Scientist: The target is an ABM domain-containing protein from Actinomycetota: MKTIVVRYQVKPNRADENQQLIEAVFAQLDEREPEGFTYKVFRLEDGVSFIHVVIEHDVDHADSLQAVPAFQAFVADIADRCDVPPVAMGATVVGGYR

The starting binder is an antibody Fv: VH: EVKLVESGEGLVKPGGSLKLSCAASGFTFSGYPMSWVRQTPEKRLDWVAYIRISGNTGYYADTVKGRFTISRDNARNTLYLQMSSLKSEDTAMYYCTRIKTRYFRYALDVWGTGTTVTVSS VL: DIVMTQSQKFMSTSVGDRVSVTCKASQNVENNVAWYQQKSGQSPKVVIYSASNRYSGVPDRFTGSGSGTDFTLTISNVQSEDLAEYFCHQNYYYPYTFGGGTKLEIK

Here is the predicted structure of the unmutated complex.
Amino acid sequence: MKTIVVRYQVKPNRADENQQLIEAVFAQLDEREPEGFTYKVFRLEDGVSFIHVVIEHDVDHADSLQAVPAFQAFVADIADRCDVPPVAMGATVVGGYR
Amino acid sequence: EVKLVESGEGLVKPGGSLKLSCAASGFTFSGYPMSWVRQTPEKRLDWVAYIRISGNTGYYADTVKGRFTISRDNARNTLYLQMSSLKSEDTAMYYCTRIKTRYFRYALDVWGTGTTVTVSS
Amino acid sequence: DIVMTQSQKFMSTSVGDRVSVTCKASQNVENNVAWYQQKSGQSPKVVIYSASNRYSGVPDRFTGSGSGTDFTLTISNVQSEDLAEYFCHQNYYYPYTFGGGTKLEIK
Repeated sequence: MKTIVVRYQVKPNRADENQQLIEAVFAQLDEREPEGFTYKVFRLEDGVSFIHVVIEHDVDHADSLQAVPAFQAFVADIADRCDVPPVAMGATVVGGYR
Repeated sequence: EVKLVESGEGLVKPGGSLKLSCAASGFTFSGYPMSWVRQTPEKRLDWVAYIRISGNTGYYADTVKGRFTISRDNARNTLYLQMSSLKSEDTAMYYCTRIKTRYFRYALDVWGTGTTVTVSS
Repeated sequence: DIVMTQSQKFMSTSVGDRVSVTCKASQNVENNVAWYQQKSGQSPKVVIYSASNRYSGVPDRFTGSGSGTDFTLTISNVQSEDLAEYFCHQNYYYPYTFGGGTKLEIK
């Protein structure tokens, strides 16, 4: 099991676009129902900060999220949308409730 | 096997032009961002340019901006570097590189063998 | 532009020793530093990415550490095949920049 936490800040005038790209990712995930990971994305109260949490459960389905076309589209120009570029860090799950 | 092979080496005079090519094999080329990195005769590594998967936007080091153009042909699995207004300080071994990304963690994980550009009078 | 400084251009060591190669960024790059090994006559190869993650196939004796502006590549139990030049590279802020290199000599 491997967890990655990503944080970044987008330009204020690109924040709604960034959210729409992420919503397209979840629409494709709902349609395709790929296995092997848990994925949540948070837009913080400042309106421009985003946090992504990916928990990979299954080595047999490694990279299933990255293979989704809408995810590739979201990633393709993220640097152009950001004031603070993405920082990714590995993490250990220390607990969960529901 | 994953492989990158550069070509287009040359000896050119200052102000001249040269186009480098990089043939990719053994992986899905269209799924990776690509980069050019050069190594000077003093062995210093200089990042030159980077191109996104779509091929519609290039990013350049300040020292080459306006003079070099990075491009890609995903149908032919080929990366290009068009160089113009060449200067003596552009003399280097030029490497084609693959950028491995996973959740925004980047590495230049495959390098070609290099091709030499010499700019002198 | 972010300047990546490797203050030691040359380092000498012996097989079995522990050595540390340092790299300093002129401003905060978070964990976005990679380390490359280049042996004589060869292309560079990635050893470490995101400051502390070993690339696939890299021996356990290679360890990356640091964040922000100060980064270290540590080689424990140095082997003769570790004779190489080592470069740090930041990939957080455009334009992306390399350190000047540290040449490791084995005696």

How does it sit?

Colleague: The complexes are models, so every outcome is a prediction rather than a measurement. Numbering runs sequentially along each chain; H: and L: mark the binder's heavy and light chains, and unprefixed residues are the target's.

CDR-H3 lays H:Tyr103 and H:Phe104 against hydrophobic residues from the target's strands and helices, flanked by H:Arg102 and H:Arg105. CDR-H2 meets the helical stretch from Ala76 to Asp80. CDR-L1 and CDR-L3 follow Pro85 to Ala88, where a loop becomes a strand, and L:Glu30 forms a salt bridge with Arg7.

Scientist: Does the H:Y103K/L:Y92R mutant hold the target as well as the start?

Colleague: No, it is predicted to hold far less well, with no reliable placement. H:Tyr103 lies against Ile4, Val54 and Phe71 and hydrogen-bonds to Glu56, while L:Tyr92 covers Pro85 and Val87. Putting charges on these greasy surfaces probably costs too much in shed water.

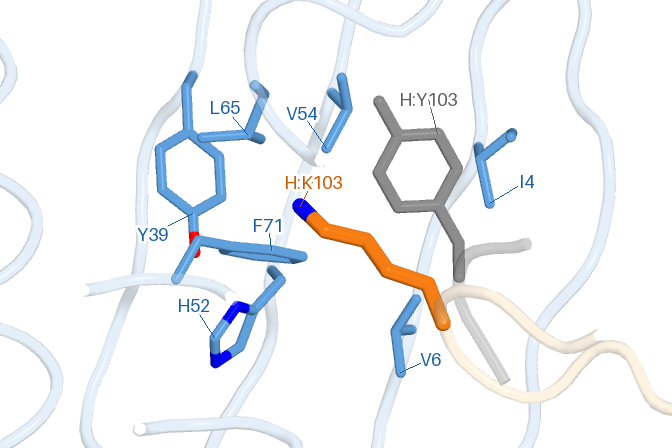
H:Y103K overlaid on the earlier pose near Ile4, Val54 and Phe71, with the old side chain gray, the new one orange and target residues blue. In every panel, a dashed line is a polar contact in that particular model; the text counts only contacts that most of the models share.

Scientist: In what direction, if any, would L:N31D/L:Y93R move binding?

Colleague: Sharply downward, by prediction, and the pose is uncertain. L:Asn31 in CDR-L1 hydrogen-bonds to the Ala88 backbone, and L:Tyr93 in CDR-L3 rests on Pro85. Aspartate lacks asparagine's ability to donate a hydrogen bond, which may matter, but either replacement could be responsible.

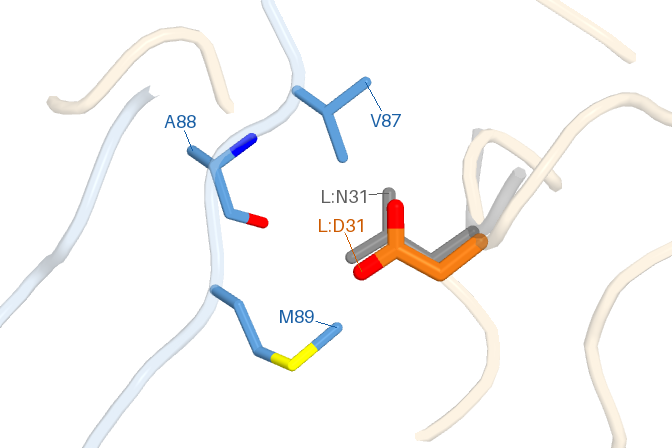
L:N31D overlaid on the earlier pose beside Val87, Ala88 and Met89.

Scientist: Does binding get worse or better with H:R52G/H:Y59L/H:R102L/L:Y92I?

Colleague: Much worse, the prediction says, and no convincing complex emerges. Glycine has no side chain to take over H:Arg52's contact with Ala76 and Asp77. The leucines cannot reproduce H:Tyr59's hydrogen bond to Asp80 or H:Arg102's salt bridges to Glu56 and Asp63, nor can isoleucine supply L:Tyr92's hydroxyl. The combined loss of polar groups is a plausible cause.

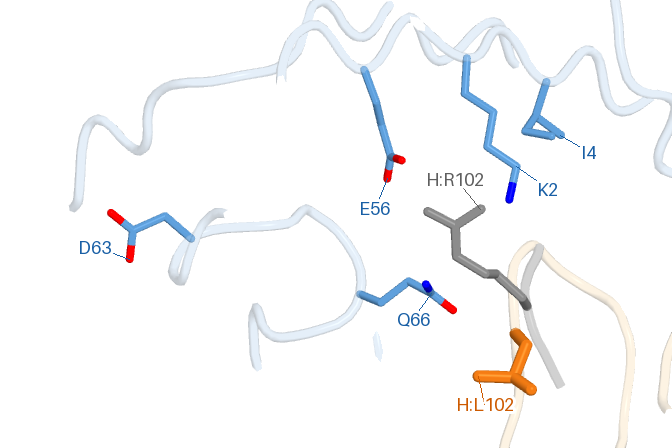
H:R102L with Lys2, Glu56, Asp63 and Gln66.

Scientist: Does H:R52Y/H:G55P/H:Y103F/L:Y93R hold on as well as the start?

Colleague: Yes, and it is predicted to hold better, so it becomes the incumbent. H:Phe103 gives up the tyrosine's hydrogen bonds to Glu56 and Gln66 but adds Leu65 to its hydrophobic neighbors. H:Tyr52 lies against Val75 and Ala76, and H:Pro55 grazes Ala76, where glycine had no lasting contact. L:Arg93 keeps Pro85 and adds a hydrogen bond to the Asp83 backbone, so arginine can be accommodated there.

Elsewhere, H:Thr101 gains a hydrogen bond with Gln66, and L:Asn32 with the Pro86 backbone, while H:Arg102 loses Asp63 and L:Tyr92 loses its bond to the Pro85 backbone. Better hydrophobic fit may contribute, though no replacement can take the credit alone.

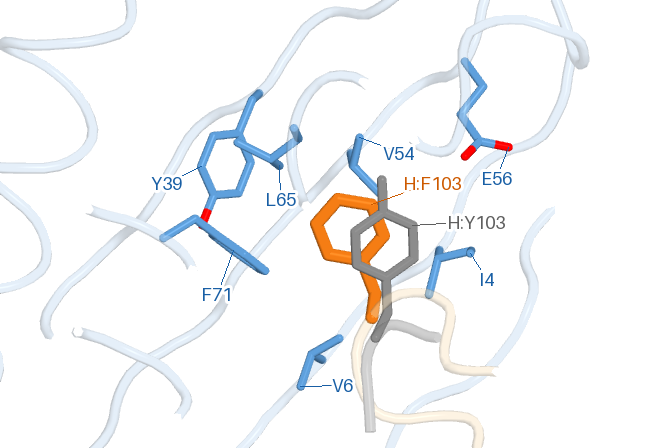
H:Y103F among Ile4, Val54, Glu56, Leu65 and Phe71.

Scientist: Which way would H:S54N/L:Y94R move binding from there?

Colleague: Upward, as modeled, making this the new incumbent. In CDR-H2, H:Ser54 only brushes Gln72 and Ala73, whereas the larger asparagine settles against Gln72. In CDR-L3, L:Tyr94 has no consistent partner, but arginine forms a salt bridge with Asp80. Both put underused positions to work, which may explain the gain.

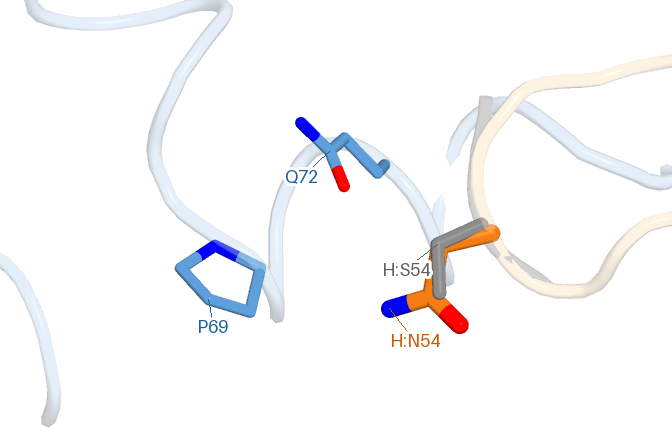
H:S54N beside Pro69 and Gln72.

Scientist: Is H:F103L/H:F104M/L:Y92F/L:R94S worse or better?

Colleague: Far worse, most likely; the model finds no dependable pose. The incumbent's phenylalanines cover the hydrophobic center, with H:Phe104 touching Val6, Phe74, Val75, Ile78 and Pro86. Leucine and methionine are greasy too, but may not fill the space as flat rings do. The mutant also removes the Asp80 salt bridge and L:Tyr92's hydroxyl.

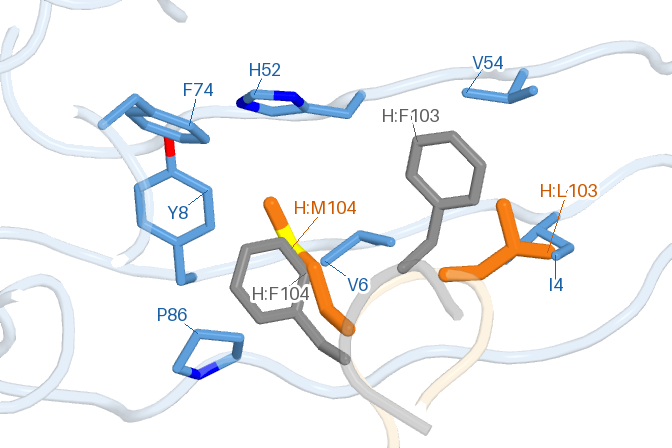
H:F103L/H:F104M overlaid on the earlier pose near Ile4, Val6, Val54, Phe74 and Pro86.

Scientist: Does H:Y52F/H:F104L/L:E30I/L:N32G keep the incumbent's grip?

Colleague: No, its predicted grip is much weaker, and its position is unresolved. H:Tyr52, beside Val75 and Ala76, loses only a hydroxyl, but H:Phe104 loses its ring. CDR-L1 also gives up the side chains that bond to Arg7 and the Pro86 backbone. Weakening the center and edge together may be too much.

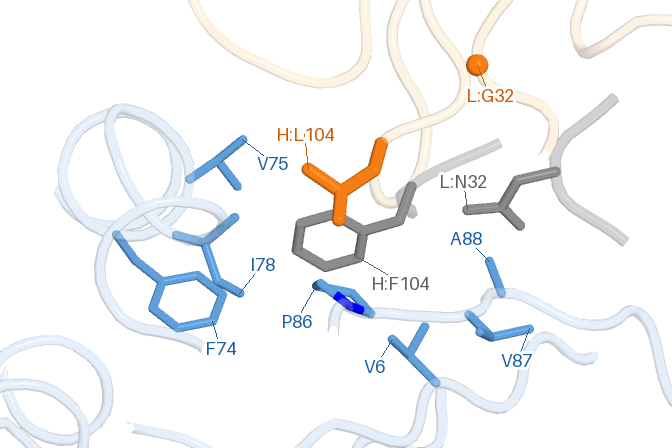
H:F104L/L:N32G near Val6, Phe74, Ile78 and Pro86.

Scientist: Where would H:N54K/H:F103Y/L:E30F/L:R93N take binding?

Colleague: Downward, in the prediction. H:Tyr103 regains the Glu56 hydrogen bond but loses the phenylalanine's contacts with Val6 and Phe71, and H:Lys54 leaves Gln72. L:Phe30 keeps Val87 without the Arg7 salt bridge, and L:Asn93 keeps Pro85 without the Asp83 bond. The backbone bonds made by H:Tyr59, now to Ala76, and by L:Asn32 also go, as does H:Arg105's contact with Met89. The recovered bond seems too little compensation.

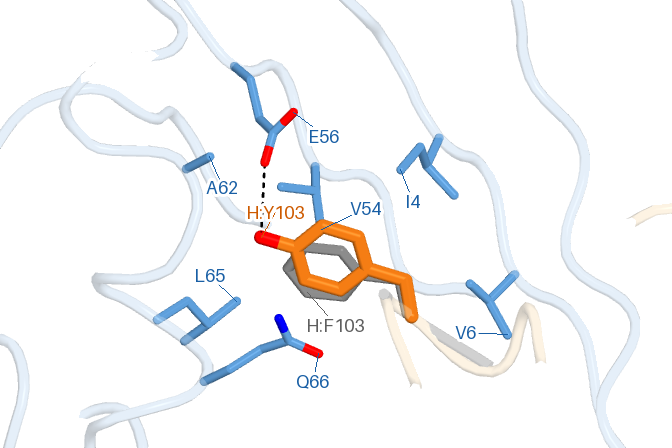
H:F103Y with Ile4, Val6, Val54, Glu56 and Leu65.

Scientist: Would H:P55G/H:F103Y/L:E30Y/L:R93Y bind worse or better?

Colleague: Worse, the model suggests. H:Tyr103 again gains Glu56 while losing Val6 and Phe71. H:Gly55 drops Ala76, H:Tyr52 loses Val75, and the H:Tyr59 and L:Asn32 bonds disappear. The light-chain tyrosines still touch Val87 and Pro85, but the links to Arg7 and Asp83 are gone. Since the previous mutant shares many of these losses, the pattern is suggestive without separating the causes.

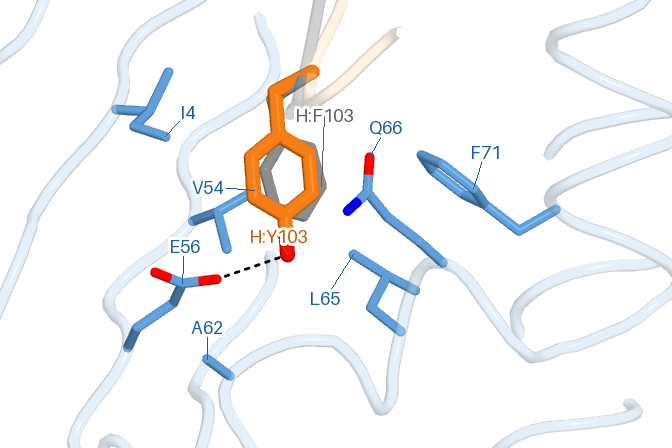
H:F103Y with Val54, Glu56, Leu65, Gln66 and Phe71.

Scientist: Does H:F103K/H:F104L/L:N31T/L:Y92N hold on as well as the incumbent?

Colleague: No, it is expected to hold far less well, and it cannot be placed with confidence. Both central rings go, one for a charge. Threonine may be too short for L:Asn31's bond to Ala88, and asparagine offers Pro85 less surface than L:Tyr92 does. Any of these could contribute.

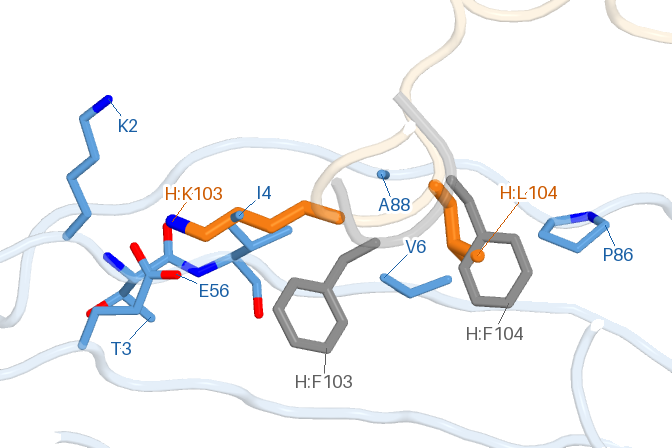
H:F103K/H:F104L overlaid on the earlier pose near Ile4, Val6, Glu56 and Pro86.

Scientist: In what direction would H:Y59N/H:F104Y/H:R105K/L:Y96R shift binding?

Colleague: Steeply downward, as computed, with no trustworthy pose. Tyrosine keeps the ring at H:104 but brings a hydroxyl into hydrophobic surroundings. Shorter side chains may miss H:Tyr59's bond to Ala76 and H:Arg105's contacts with Ala88 and Met89. L:Arg96 adds charge where tyrosine just skims Ala79. These remain possibilities only.

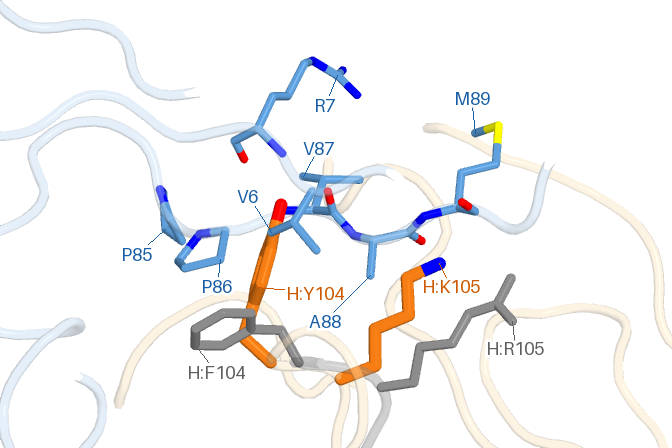
H:F104Y/H:R105K overlaid on the earlier pose near Val6, Pro86, Ala88 and Met89.

Scientist: Does H:I53D/H:F103W make binding worse or better?

Colleague: Most likely neither; the prediction is about level, and the incumbent stays. H:Asp53 grazes Gln72, as isoleucine does. H:Trp103 keeps Ile4, Val54 and Leu65, trading Val6 and Phe71 for Tyr39 and a hydrogen bond to Glu56. H:Tyr32 gains a bond to Asp63, and H:Asn54 to the Pro69 backbone, while H:Arg105 loses Met89. A larger aromatic seems to fit, with gains and losses balancing.

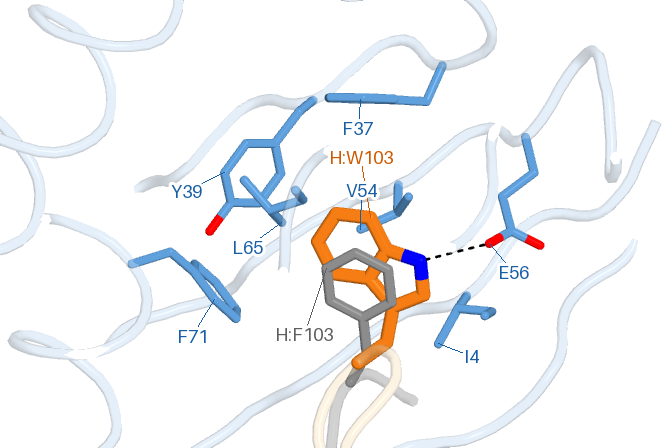
H:F103W among Ile4, Tyr39, Val54, Glu56 and Leu65.

Scientist: Does H:I53F/H:P55R/H:Y59K/L:Y92L keep hold as well as the incumbent?

Colleague: No, its modeled hold is far weaker. H:Phe53 gains contact with Gln72 and Val75, H:Lys59 swaps the Ala76 bond for a salt bridge to Asp80, and L:Leu92 still touches Pro85. However, H:Arg55 only brushes Ala76, H:Arg105 loses Met89, and L:Asn32 and L:Arg93 lose their bonds to the target's backbone. A loosened light-chain edge may matter, though the contacts don't fully explain so large a drop.

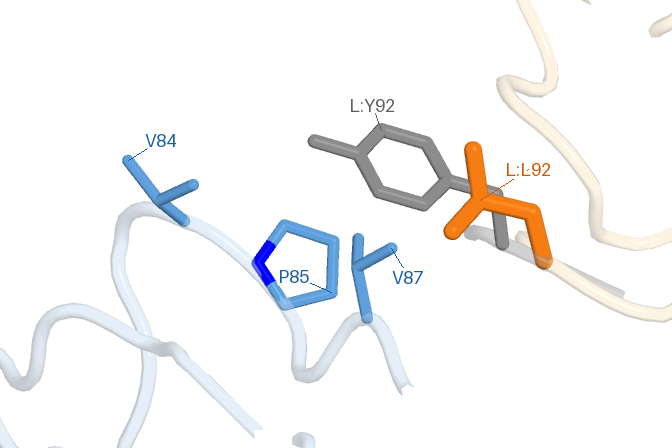
L:Y92L beside Val84, Pro85 and Val87.

Scientist: Which way would binding go with H:N54I/L:N31D?

Colleague: A long way down, by prediction, with no settled pose. Isoleucine puts a nonpolar group where H:Asn54 meets the polar Gln72, and aspartate again removes the amide that bonds to the Ala88 backbone. Both mutants carrying L:N31D fall sharply, which casts suspicion on it, although it never appears alone.

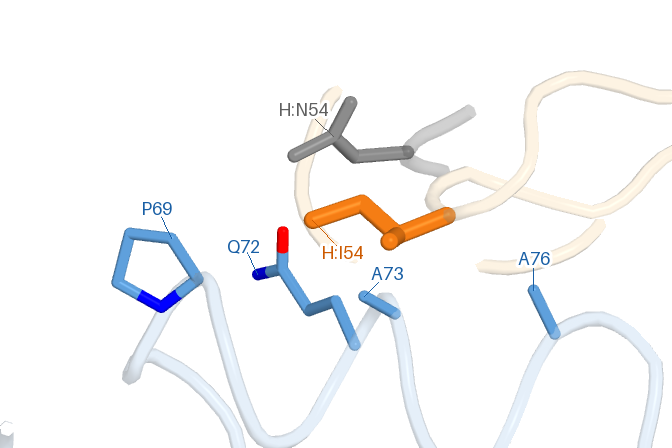
H:N54I overlaid on the earlier pose near Pro69, Gln72, Ala73 and Ala76.

Scientist: Is binding worse or better with H:P55G/L:N32K?

Colleague: Much worse, according to the model, and the arrangement is unclear. The mutant removes H:Pro55 from Ala76 and replaces L:Asn32, which bonds to the Pro86 backbone. Earlier designs keep a pose with H:Gly55, so I suspect the lysine, which may be too long for this close backbone contact.

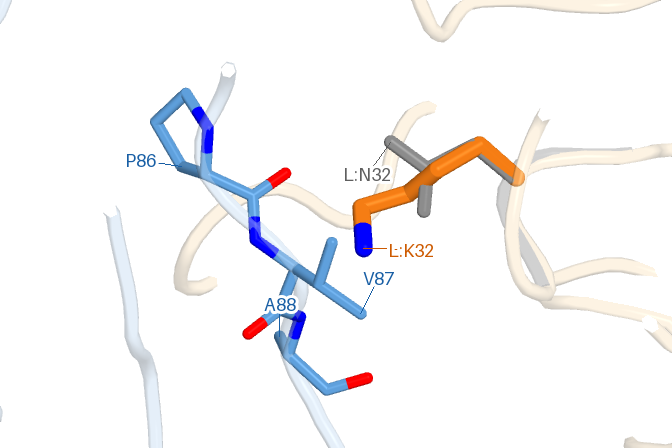
L:N32K overlaid on the earlier pose beside Pro86, Val87 and Ala88.

Scientist: Which design is best overall?

Colleague: The incumbent, carrying H:R52Y/H:S54N/H:G55P/H:Y103F/L:Y93R/L:Y94R. It is predicted to bind far better than the start, with moderate confidence in its interface.

Its sequences are: VH: EVKLVESGEGLVKPGGSLKLSCAASGFTFSGYPMSWVRQTPEKRLDWVAYIYINPNTGYYADTVKGRFTISRDNARNTLYLQMSSLKSEDTAMYYCTRIKTRFFRYALDVWGTGTTVTVSS VL: DIVMTQSQKFMSTSVGDRVSVTCKASQNVENNVAWYQQKSGQSPKVVIYSASNRYSGVPDRFTGSGSGTDFTLTISNVQSEDLAEYFCHQNYRRPYTFGGGTKLEIK

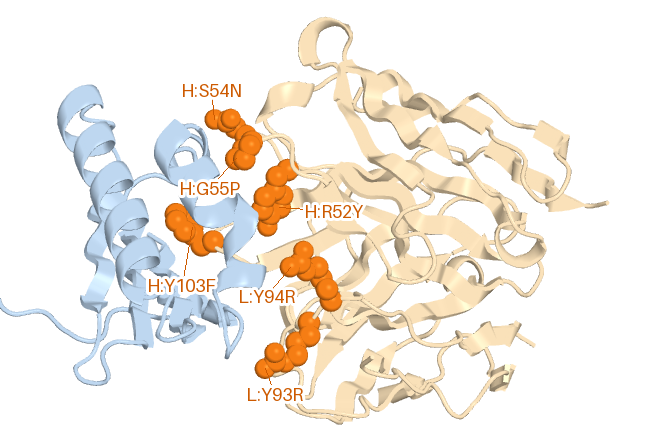
The whole final complex, with the target pale blue, the binder pale orange and side chains that differ from the start as orange spheres.

Scientist: So what does this target want from a binder?

Colleague: The predictions favor an aromatic center: phenylalanine at H:103, with tryptophan apparently tolerated, against Ile4, Val54 and Leu65, and phenylalanine at H:104 against Val6, Phe74 and Ile78. Along the helical face, they favor H:Tyr52, H:Asn54 and H:Pro55 for close contact, and H:Tyr59 for a backbone hydrogen bond.

At the edges, the favored design pairs charges: H:Arg102 with Glu56, L:Glu30 with Arg7 and L:Arg94 with Asp80. L:Asn31, L:Asn32 and L:Arg93 bond to the target's backbone, while L:Tyr92 covers Pro85 and H:Arg105 lies along Ala88 and Met89.

The predictions argue against lysine or leucine at H:103, and every mutant that replaces H:Phe104, L:Asn31, L:Asn32 or L:Tyr92 fares far worse. Because replacements always come in groups, these preferences are inferences, but they suggest preserving the central rings and backbone bonds while adding contacts at underused positions around them.